# An Antibody Fv at the Helical Surface of FliT

The target is the flagellar protein FliT from *Larsenimonas rhizosphaerae*, possibly a single domain of it.

Target sequence: MNDVEKSYQALVRITNSVLDAADNEDMERLAALRTQHDDAIQAVKAADEAAGTDAEFPDKARVLAFLIAKNEQIAVLLNQNKDHLTRESTRQQQQGKAQKAYLSQSI

Parent antibody Fv, with each chain numbered sequentially from its first residue: VH: QVQLVQSEAEVKKPGSSVKVSCKASGGFFGSYAISWVRQAPGQGLEWMGGIITVNGATNYAQKFQGRVTITADKSTSTAYMELSSLRSEDTAVYYCARLHSGDANISESPMKYWGQGTLVTVSS VL: DIQMTQSPSSLSASVGDRVTITCRASQSVGLFLNWYQQKPGKAPKLLIYAASSLNSGVPSRFSGSGSGTDFTLTISSLQPEDFATYYCQQDYSVPLTFGQGTKVEIK

In silico complex, binder last:
């Protein structure tokens, strides 16, 4: 496996790790993976630049399409997590208001 | 956390049909795909087909083309696999599996979440 | 259809052994190769996806490598709970296809 293919395989691995962390709502792990994800992207750019157009990577276009699709899925999952947390916060506020109303009337 | 719960075991006669359900719950994602995989006693795993739940698009293994129908009901988060013209060699455990991380593509997506399996016994 | 062939069909090993299982595709599947573990009476469990990405909660003694047609699952130090049947599976194209399985037994 040449350096270009190795760099893309590493980016696939970290992208899948980020996706898995997003799917599991693991925000601590998502934060920890950010640097590794950025490093893998820079490694791919460096390998592409060094090799130019001569490196043999027959599945490159398909791997690129995969990475684009997975990054879109990561964005969707992170947005859904944000919406869930917003709904849970609203629910907690309304429970607190209901408790306060009950207790005030008991005085 | 994603959970897949399948319908109970069934005993069927040759020539009849079976419809196995797979109800999904939990997790955050927009759309997803469901695959159906079977395993005959003492045998390996065999992919039957799959469905993309958002648009109902299906793909079937050629072996089952014409006998299998996979459907989904988004409102209940339930997928169904119906196998017709049953034979004794269709005796197997039938699994539904959801692909990794809310991917709306049957290919290029691992089967991360699996139902408990549904035993279908075909006997005369 | 892409035929997946595993080797060996079965093996016997002792706790602590390094175990290697191979999977060969009849045509290139790029990086799109998954590994599953199955114990009797249980559904398969995803171990490795995209050739080398470790699924969440899977012990680090499991690793995957390869691309194209030749893939390897390695268990670096076999544990008692690792005695199971292992399947490779390509998700490069439909129909999705599995290897015939490799049964890992206690020696």
């Amino acid at each position: 496996m040449n350096d270009v293919e190795k760099s893309y395989q590493a980016l696939v691995r970290i992208t899948n790790s980020v996706l898995d962390a997003a799917d599991n709502e693991d925000m601590e792990r998502l934060a920890a993976l950010r640097t590794q994800h950025d490093d893998a992207i820079q490694a791919v750019k460096a390998a592409d630049e060094a090799a130019g157009t001569d490196a043999e990577f027959p599945d490159k276009a398909r791997v690129l399409a995969f990475l684009i699709a997975k990054n879109e899925q990561i964005a969707v999952l992170l947005n859904q997590n944000k919406d869930h947390l917003t709904r849970e916060s609203t629910r907690q506020q309304q429970q607190g208001k209901a408790q306060k109303a009950y207790l005030s009337q008991s005085i | 956390q994603v959970q897949l719960v399948q319908s109970e075991a069934e005993v069927k006669k040759p020539g009849s049909s079976v419809k196995v359900s797979c109800k999904a719950s939990g997790g955050f994602f927009g759309s997803y795909a469901i695959s159906w995989v079977r395993q005959a006693p003492g045998q390996g795993l065999e992919w039957m087909g799959g469905i993309i739940t958002v648009n109902g698009a299906t793909n079937y293994a050629q072996k089952f083309q014409g006998r299998v129908t996979i459907t989904a009901d988004k409102s209940t988060s339930t997928a169904y696999m119906e196998l017709s013209s049953l034979r004794s060699e269709d005796t197997a455990v039938y699994y539904c599996a959801r692909l990794h991380s809310g991917d709306a593509n049957i290919s290029e997506s691992p089967m991360k979440y699996w139902g408990q399996g549904t035993l279908v016994t075909v006997s005369s | 259809d892409i035929q997946m062939t595993q080797s060996p069909s079965s093996l016997s090993a002792s706790v602590g052994d390094r175990v290697t299982i191979t999977c060969r595709a009849s045509q290139s599947v790029g990086l799109f190769l998954n590994w599953y573990q199955q114990k009797p009476g249980k559904a398969p469990k995803l171990l490795i996806y995209a050739a080398s990405s470790l699924n969440s909660g899977v012990p680090s003694r499991f690793s995957g490598s390869g691309s194209g047609t030749d893939f390897t699952l390695t268990i670096s130090s076999l544990q008692p709970e690792d005695f199971a049947t292992y399947y490779c599976q390509q998700d490069y194209s439909v129909p999705l296809t599995f290897g015939q399985g490799t049964k890992v037994e206690i020696k």

Every structure and every binding outcome described here was computed, not measured in an experiment.

## CDR-H3 and CDR-L1

The first mutant carried two mutations, Y to Q at position 113 of VH and F to I at position 32 of VL. In the parent, VH Y113 in CDR-H3 made only light contact with target residues D23 and N24, while VL F32 in CDR-L1 packed against target F66. With both mutations in place, the binder was predicted to bind the target far worse, and the parent was kept. Neither new side chain could be placed reliably against the target. One plausible reason is the loss of aromatic surface beside F66, though the pair was not separated.

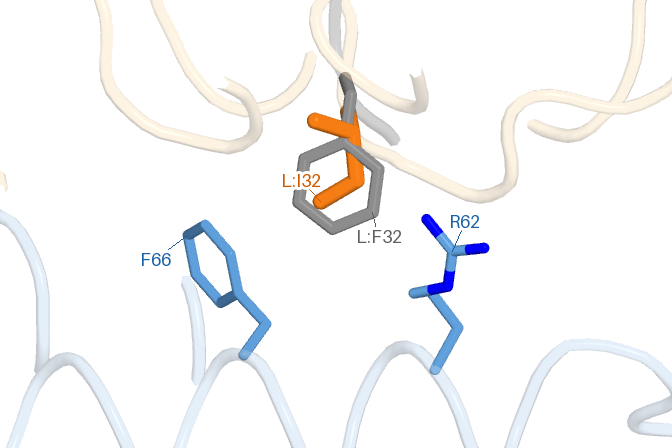
VL F to I at position 32, with the old side chain in gray, the new one in orange and target residues R62 and F66 in blue. In every panel, a dashed line is a polar contact in that particular model; the text follows the consensus of the predictions, so the two can differ.

The second mutant combined E to P at position 108 and K to R at position 112, both in CDR-H3 of VH, with L to S at position 31 in CDR-L1 of VL. VH E108 had formed a salt bridge with target R62 and packed on F66; VH K112 had formed a salt bridge with target D20; VL L31 had rested on target Q9. Given these three mutations, the mutant was expected to fall far short of the parent, which stayed in place. No dependable arrangement of the interface emerged. K to R preserves the positive charge, so the rigid ring of proline within the loop is a likelier source of trouble, but this is an inference from a triple change.

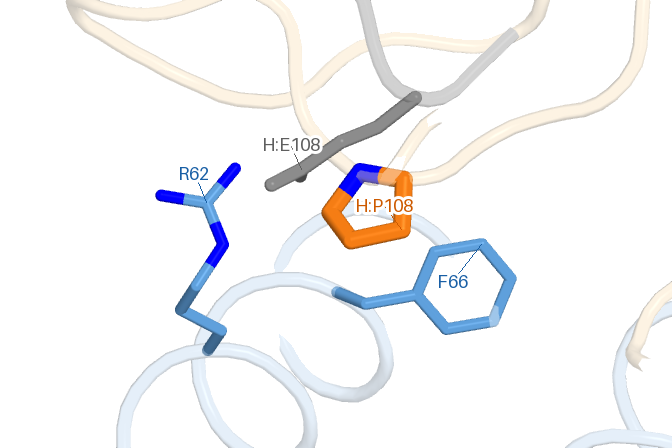
VH E to P at position 108, shown with target residues R62 and F66.

## CDR-H3 and CDR-L2

The third mutant carried S to G at position 101 and G to L at position 102 in CDR-H3 of VH, with S to T at position 52 in CDR-L2 of VL. VH S101 had lightly touched target D23, Q73 and L77, and VH G102 had grazed Q73. VL S52 had both hydrogen-bonded to and packed on target R13. This mutant was predicted to bind the target more avidly than the parent, and it became the new parent. VH L102 now packed on target V76, and its backbone hydrogen-bonded to Q73. VH G101 had no steady contact, and VL T52 kept its packing on R13 but not the hydrogen bond. Elsewhere, VH F28 gained packing on L77 and VH D103 a hydrogen bond to Q73. The likeliest contribution is leucine's nonpolar side chain meeting V76, although the three mutations were not tested apart.

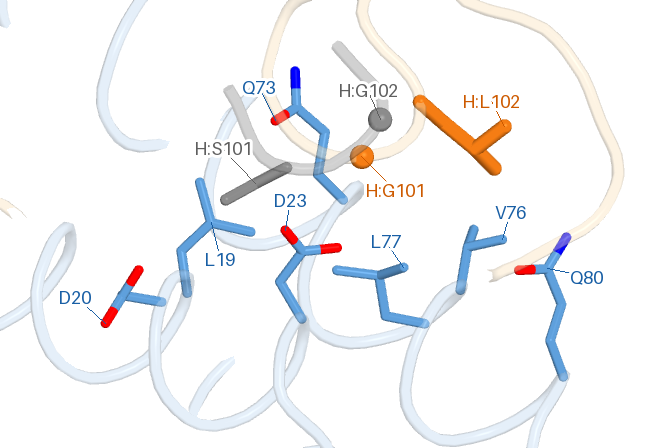
VH S to G at position 101 and G to L at position 102, with target residues L19, D20, D23, Q73, V76, L77 and Q80.

Two VL mutations came next: L to I at position 31 and T to S at position 52, the latter restoring the original residue. VL L31 had packed on target Q9, and VL T52 on target R13. The computed verdict was better binding, so both mutations were carried forward. VL I31 now reached target V12 and V63 as well as Q9, and VL S52 regained its hydrogen bond to R13 while still packing there. More nonpolar contact and a recovered polar one may both have helped; their shares cannot be told apart.

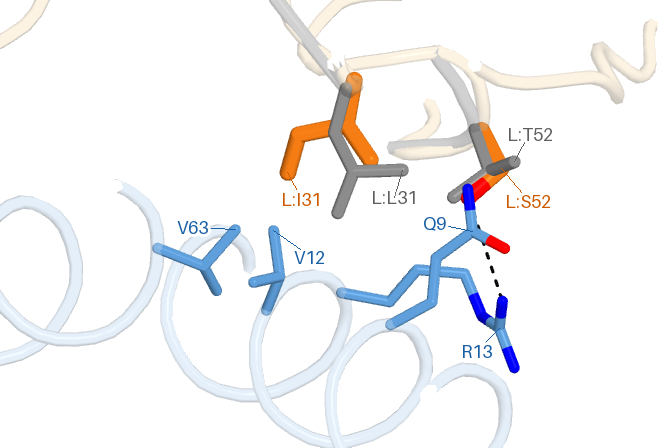
VL L to I at position 31 and T to S at position 52, with target residues Q9, V12, R13 and V63.

## The surroundings of R62, D59 and D23

The next mutant paired F to Y at position 32 with Y to W at position 92, both in VL. In the parent, VL F32 packed on target R62 and F66. VL Y92, in CDR-L3, packed on R62 and hydrogen-bonded to it through both its backbone and its side chain. If tested, this mutant would be expected to come out far behind the parent, which was retained. The interface could no longer be modelled with confidence. Both replacements are aromatic, so loss of aromaticity cannot be the cause; the added size may have been poorly tolerated, but the contacts do not settle the matter.

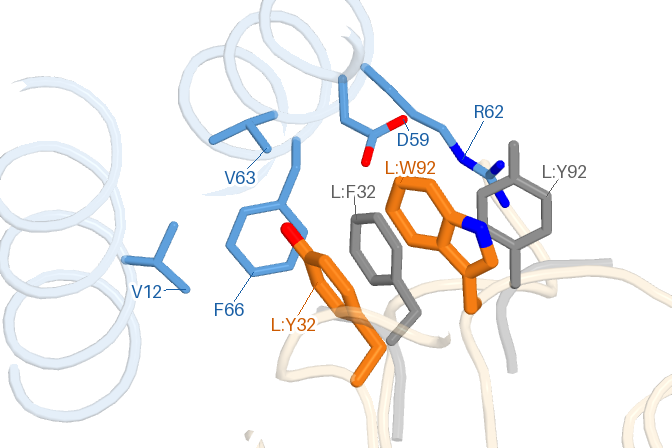
VL F to Y at position 32 and Y to W at position 92, with target residues V12, D59, R62, V63 and F66.

A single mutation followed, H to L at position 100 of VH, in CDR-H3. VH H100 had made slight contact with target L19, D20 and K70. The modelled complex suggested tighter binding than the parent's, and the mutation was kept. VH L100 packed on L19, D20 and D23, and VH R98 now formed a salt bridge with D23. A backbone hydrogen bond from VL G66 to target Q9 disappeared. Because the mutation stood alone, the predicted gain belongs to it, probably through leucine's fuller nonpolar packing, perhaps aided by the new salt bridge.

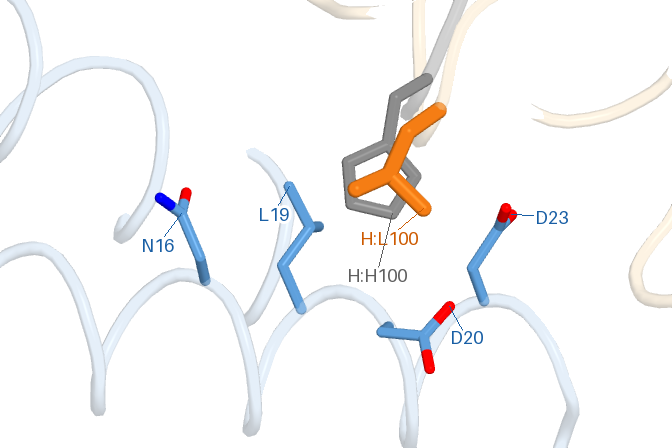
VH H to L at position 100, with target residues N16, L19, D20 and D23.

The next mutant combined S to I at position 107 in CDR-H3 of VH with G to S at position 30 in CDR-L1 of VL. VH S107 had no steady contact with the target, and VL G30 only brushed target D59. The mutant was predicted to bind better than its parent and replaced it. VH I107 touched target R62 lightly, while VL S30 packed on D59. A small polar side chain suits the neighborhood of an acidic residue, which may explain part of the gain, but the role of I107 remains unresolved.

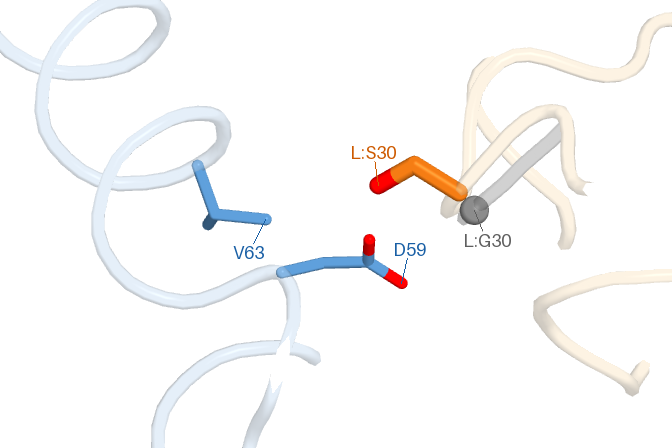
VL G to S at position 30, with target residues D59 and V63.

## CDR-H3 against the Q73, V76 and L77 surface

In the next mutant, G to T at position 101 of VH was the only mutation. VH G101 had by now acquired a backbone hydrogen bond to target D23. Given the threonine, the mutant was expected to bind less well than the parent, which was kept. VH T101 packed on target Q73, but the bond to D23 was gone. So were the backbone hydrogen bonds from VH L102 to Q73 and from VH E108 to K70, and the hydrogen bond from VH S109 to K70. The added side chain probably displaced the loop from a position that glycine had allowed.

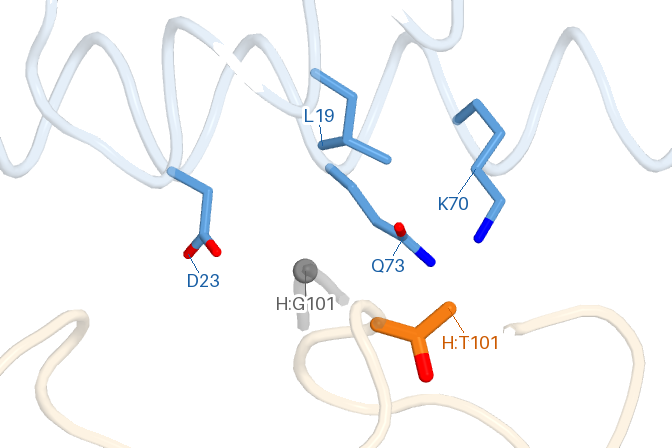
VH G to T at position 101, with target residues L19, D23, K70 and Q73.

Three CDR-H3 mutations in VH were then made together: L to M at position 102, S to E at position 109 and Y to H at position 113. VH L102 had packed on target Q73, V76 and L77, with a backbone hydrogen bond to Q73; VH S109 had hydrogen-bonded to target K70, and VH Y113 to target D23. This mutant was predicted to bind the target less avidly, leaving the parent unchanged. VH M102 still packed on V76 and L77 but lost its contacts with Q73. VH E109 formed a salt bridge with K70, whereas VH H113 had no steady contact. VH L100 lost its packing on D23 and VH E108 its backbone bond to K70, while VL G66 regained one to Q9. The new salt bridge apparently did not make up for these losses, though no single mutation can be blamed.

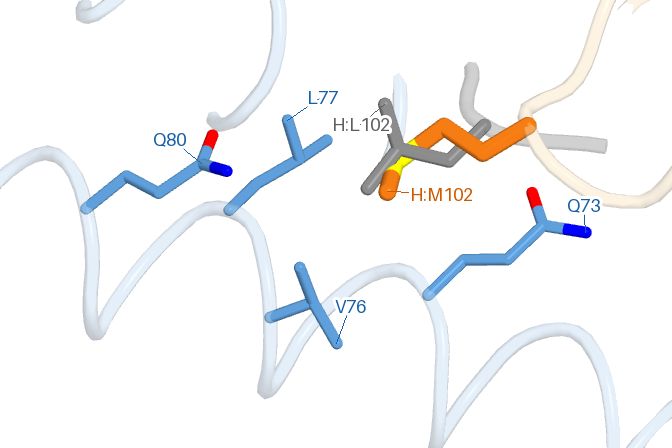
VH L to M at position 102, with target residues Q73, V76, L77 and Q80.

Attention then moved to CDR-H1 with F to I at position 28 of VH, paired with F to N at position 32 of VL. VH F28 had packed on target E25, L77 and N81, and VL F32 on target R62 and F66. The call was much worse predicted binding, and the parent stood. VH I28 kept only L77, VL N32 had no steady contact, and VL Y92 lost its side-chain hydrogen bond to R62. The two smaller, non-aromatic side chains probably covered too little of the target, with their separate effects unknown.

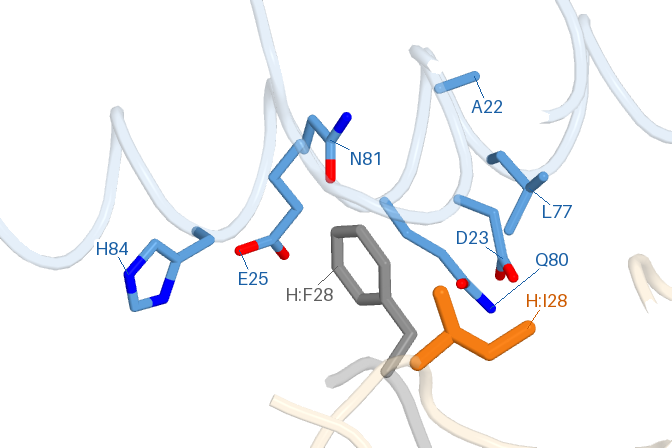
VH F to I at position 28, with target residues A22, D23, E25, L77, Q80, N81 and H84.

The next mutant returned to VH position 102 with L to D alone. The parent's VH L102 still packed on target Q73, V76 and L77 and hydrogen-bonded to Q73 through its backbone. If tested, the mutant would be expected to come out behind the parent, which was not replaced. VH D102 merely brushed Q73, and VH L100 lost its packing on D23. A charged side chain is a poor match for nonpolar V76 and L77, which likely accounts for the result.

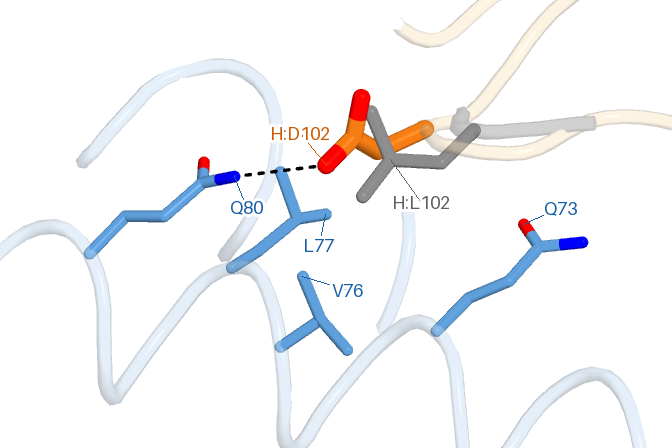
VH L to D at position 102, with target residues Q73, V76, L77 and Q80.

## Charge in CDR-H3 and hydroxyl groups in the light chain

Two VH mutations then fell beside the target's acidic residues: R to K at position 98 and L to D at position 100. VH R98 had formed a salt bridge with target D23, and VH L100 had packed on target D20 and D23. The modelled outcome was a severe loss of binding, and the parent was kept. Neither residue could be assigned a trustworthy position at the interface. Lysine retains the positive charge, so repulsion between VH D100 and the target's aspartates is the more likely problem, though the mutations were not separated.

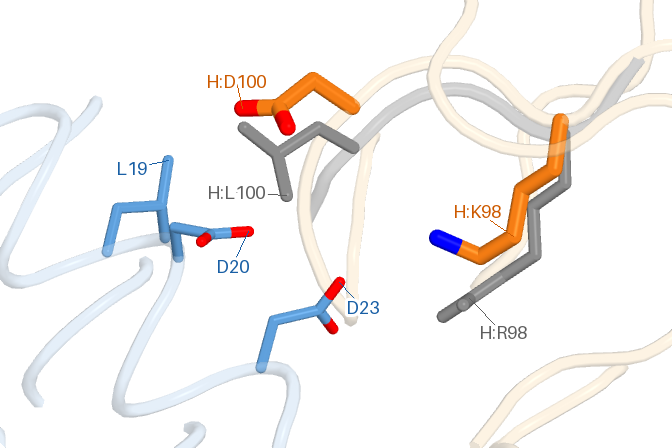
VH R to K at position 98 and L to D at position 100, laid onto the earlier design's pose, with target residues L19, D20 and D23.

The next mutant placed phenylalanine at two VL positions, S to F at 52 and Y to F at 92. VL S52 had hydrogen-bonded to target R13; VL Y92 had packed on target R62 and bonded to it through both backbone and side chain. The mutant was predicted to bind far worse than the parent, which remained. VL F52 packed on R13, and VL F92 packed on D59 and R62 while keeping its backbone hydrogen bond. In VH, L100 moved its packing from D23 to N16, I106 gained A69, and E108 exchanged F66 for R62 and lost its backbone bond to K70. Phenylalanine has no hydroxyl group, so the lost side-chain bond to R62 may have contributed, alongside the wider rearrangement.

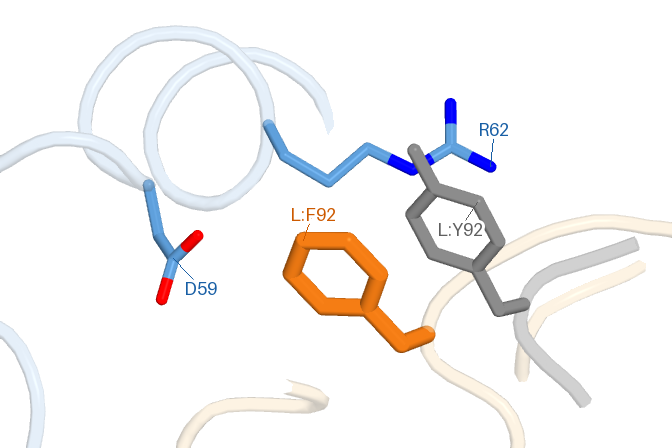
VL Y to F at position 92, with target residues D59 and R62.

Y to F at VL position 92 was then tried again, now with S to P at VL position 28 and L to M at VH position 102. VL S28 had only grazed target D59; VL Y92 and VH L102 had the contacts with R62 and with Q73, V76 and L77 already described. Given these mutations, the mutant was expected to fall short of the parent, which was retained. VH M102 kept its backbone bond to Q73 and its packing on V76 and L77, but not on Q73. VL P28 had no steady contact, and VL F92 again lacked the side-chain bond to R62. That missing bond is a reasonable partial explanation, but the triple change isolates nothing.

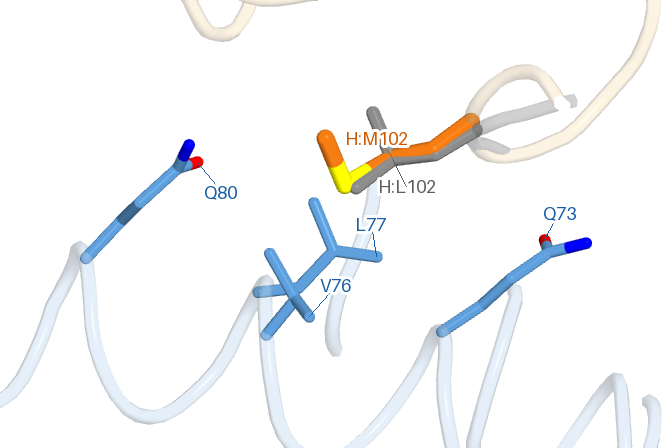
VH L to M at position 102, with target residues Q73, V76, L77 and Q80.

## CDR-L2 and CDR-H1

The next mutant joined E to Q at position 108 of VH with S to Y at position 52 of VL. VH E108 had formed a salt bridge with target R62, packed on F66 and hydrogen-bonded to K70 through its backbone; VL S52 had hydrogen-bonded to target R13. This binder was predicted to bind the target more avidly than the parent and took its place. VH Q108 gave up the salt bridge but kept the other two contacts. VL Y52 packed on Q9, V12 and R13, with a backbone hydrogen bond to R13. VL F32 lost its packing on R62, and VL Y92 its backbone bond there. Tyrosine's larger surface in CDR-L2 probably outweighed these losses, although the pair was tested only together.

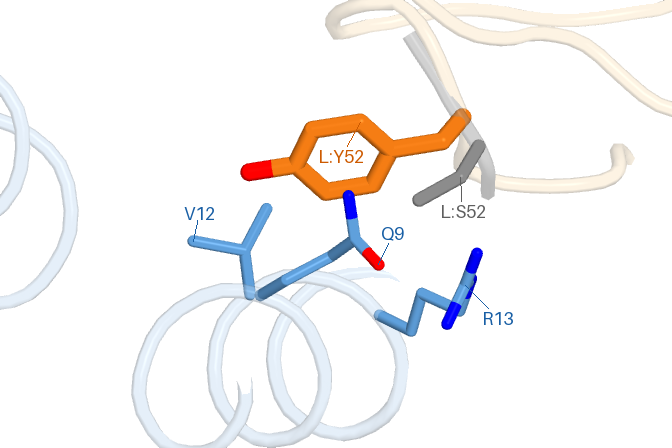
VL S to Y at position 52, with target residues Q9, V12 and R13.

The next mutant carried F to W at position 28 of VH and S to L at position 30 of VL. VH F28 had packed on target E25, L77, Q80 and N81, and VL S30 had lightly touched target D59 and R62. The call was far worse predicted binding, so the parent was kept. VH W28 packed on the same four residues, and VL L30 packed on D59. VL S56 gained a hydrogen bond to N24, but the backbone bond from VH G101 to D23, the bond from VH Y113 to N24 and the packing of VL Y52 on V12 were all lost. The direct contacts at the two mutated positions do not explain so large a drop; tryptophan's extra bulk may have disturbed the neighboring loops.

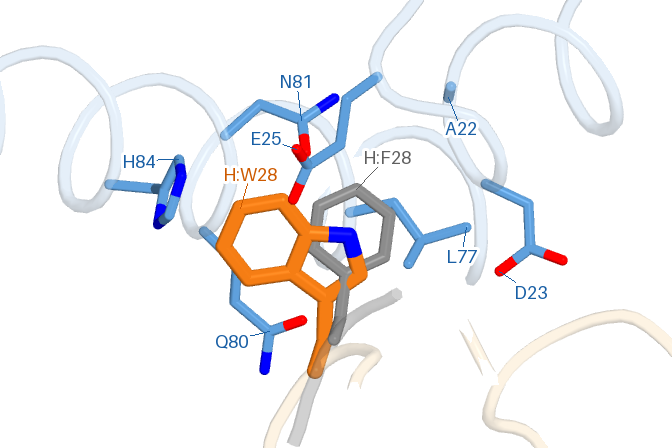
VH F to W at position 28, with target residues A22, D23, E25, L77, Q80, N81 and H84.

## The best design and what FliT favors

The best design was the mutant that joined VH Q108 with VL Y52, and it was predicted to bind far better than the starting antibody.

Best design: VH: QVQLVQSEAEVKKPGSSVKVSCKASGGFFGSYAISWVRQAPGQGLEWMGGIITVNGATNYAQKFQGRVTITADKSTSTAYMELSSLRSEDTAVYYCARLLGLDANIIQSPMKYWGQGTLVTVSS VL: DIQMTQSPSSLSASVGDRVTITCRASQSVSIFLNWYQQKPGKAPKLLIYAAYSLNSGVPSRFSGSGSGTDFTLTISSLQPEDFATYYCQQDYSVPLTFGQGTKVEIK

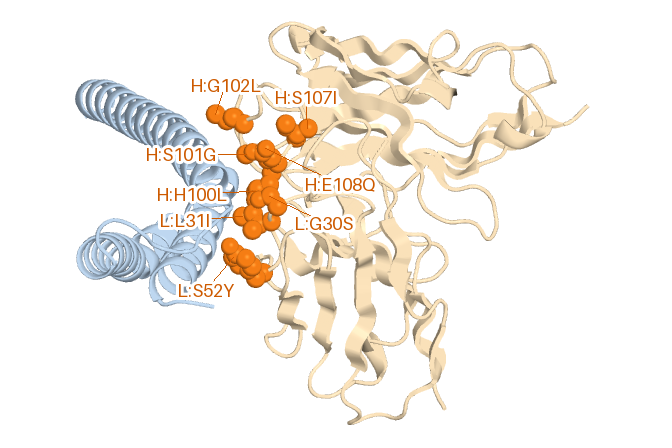
The whole complex, with the target in pale blue, the binder in pale orange and the side chains that differ from the start as orange spheres.

The predictions favor a binder whose CDR-H3 offers nonpolar side chains at two points. VH position 102 wants leucine, facing target V76 and L77: aspartate alone was worse, and methionine was worse in both combinations that contained it. VH position 100 also wants leucine, beside L19, D20 and D23. It improved on histidine by itself, while aspartate there, tested with a second mutation, did badly. Between them, VH position 101 favors glycine, since threonine alone cost binding and several hydrogen bonds.

Around the target's acidic residues, positive charge is the sensible choice. VH R98 paired with D23 and VH K112 with D20, although their lysine and arginine substitutes were tried only in company. At VH position 108, the salt bridge to R62 seems dispensable, because glutamine served in an improved pair; proline appeared only in a failed triple.

Aromatic side chains are favored at three further positions, with the caution that every substitution there came with others. VH position 28 did best with phenylalanine; isoleucine and tryptophan both accompanied large losses. VL position 32, near F66, also did best with phenylalanine, ahead of isoleucine, tyrosine and asparagine. VL position 92 favors tyrosine, which can both pack on R62 and hydrogen-bond to it.

In the rest of the light chain, isoleucine at position 31 suits V12 and V63, and serine at position 30 suits D59. Position 52 accepted serine and, in the best design, tyrosine, whereas phenylalanine appeared only in a failed pair. What to avoid, then, is acidic side chains facing the aspartates or the V76 and L77 surface, added bulk at VH position 101, and exchanges of the key aromatic residues, even for other aromatics.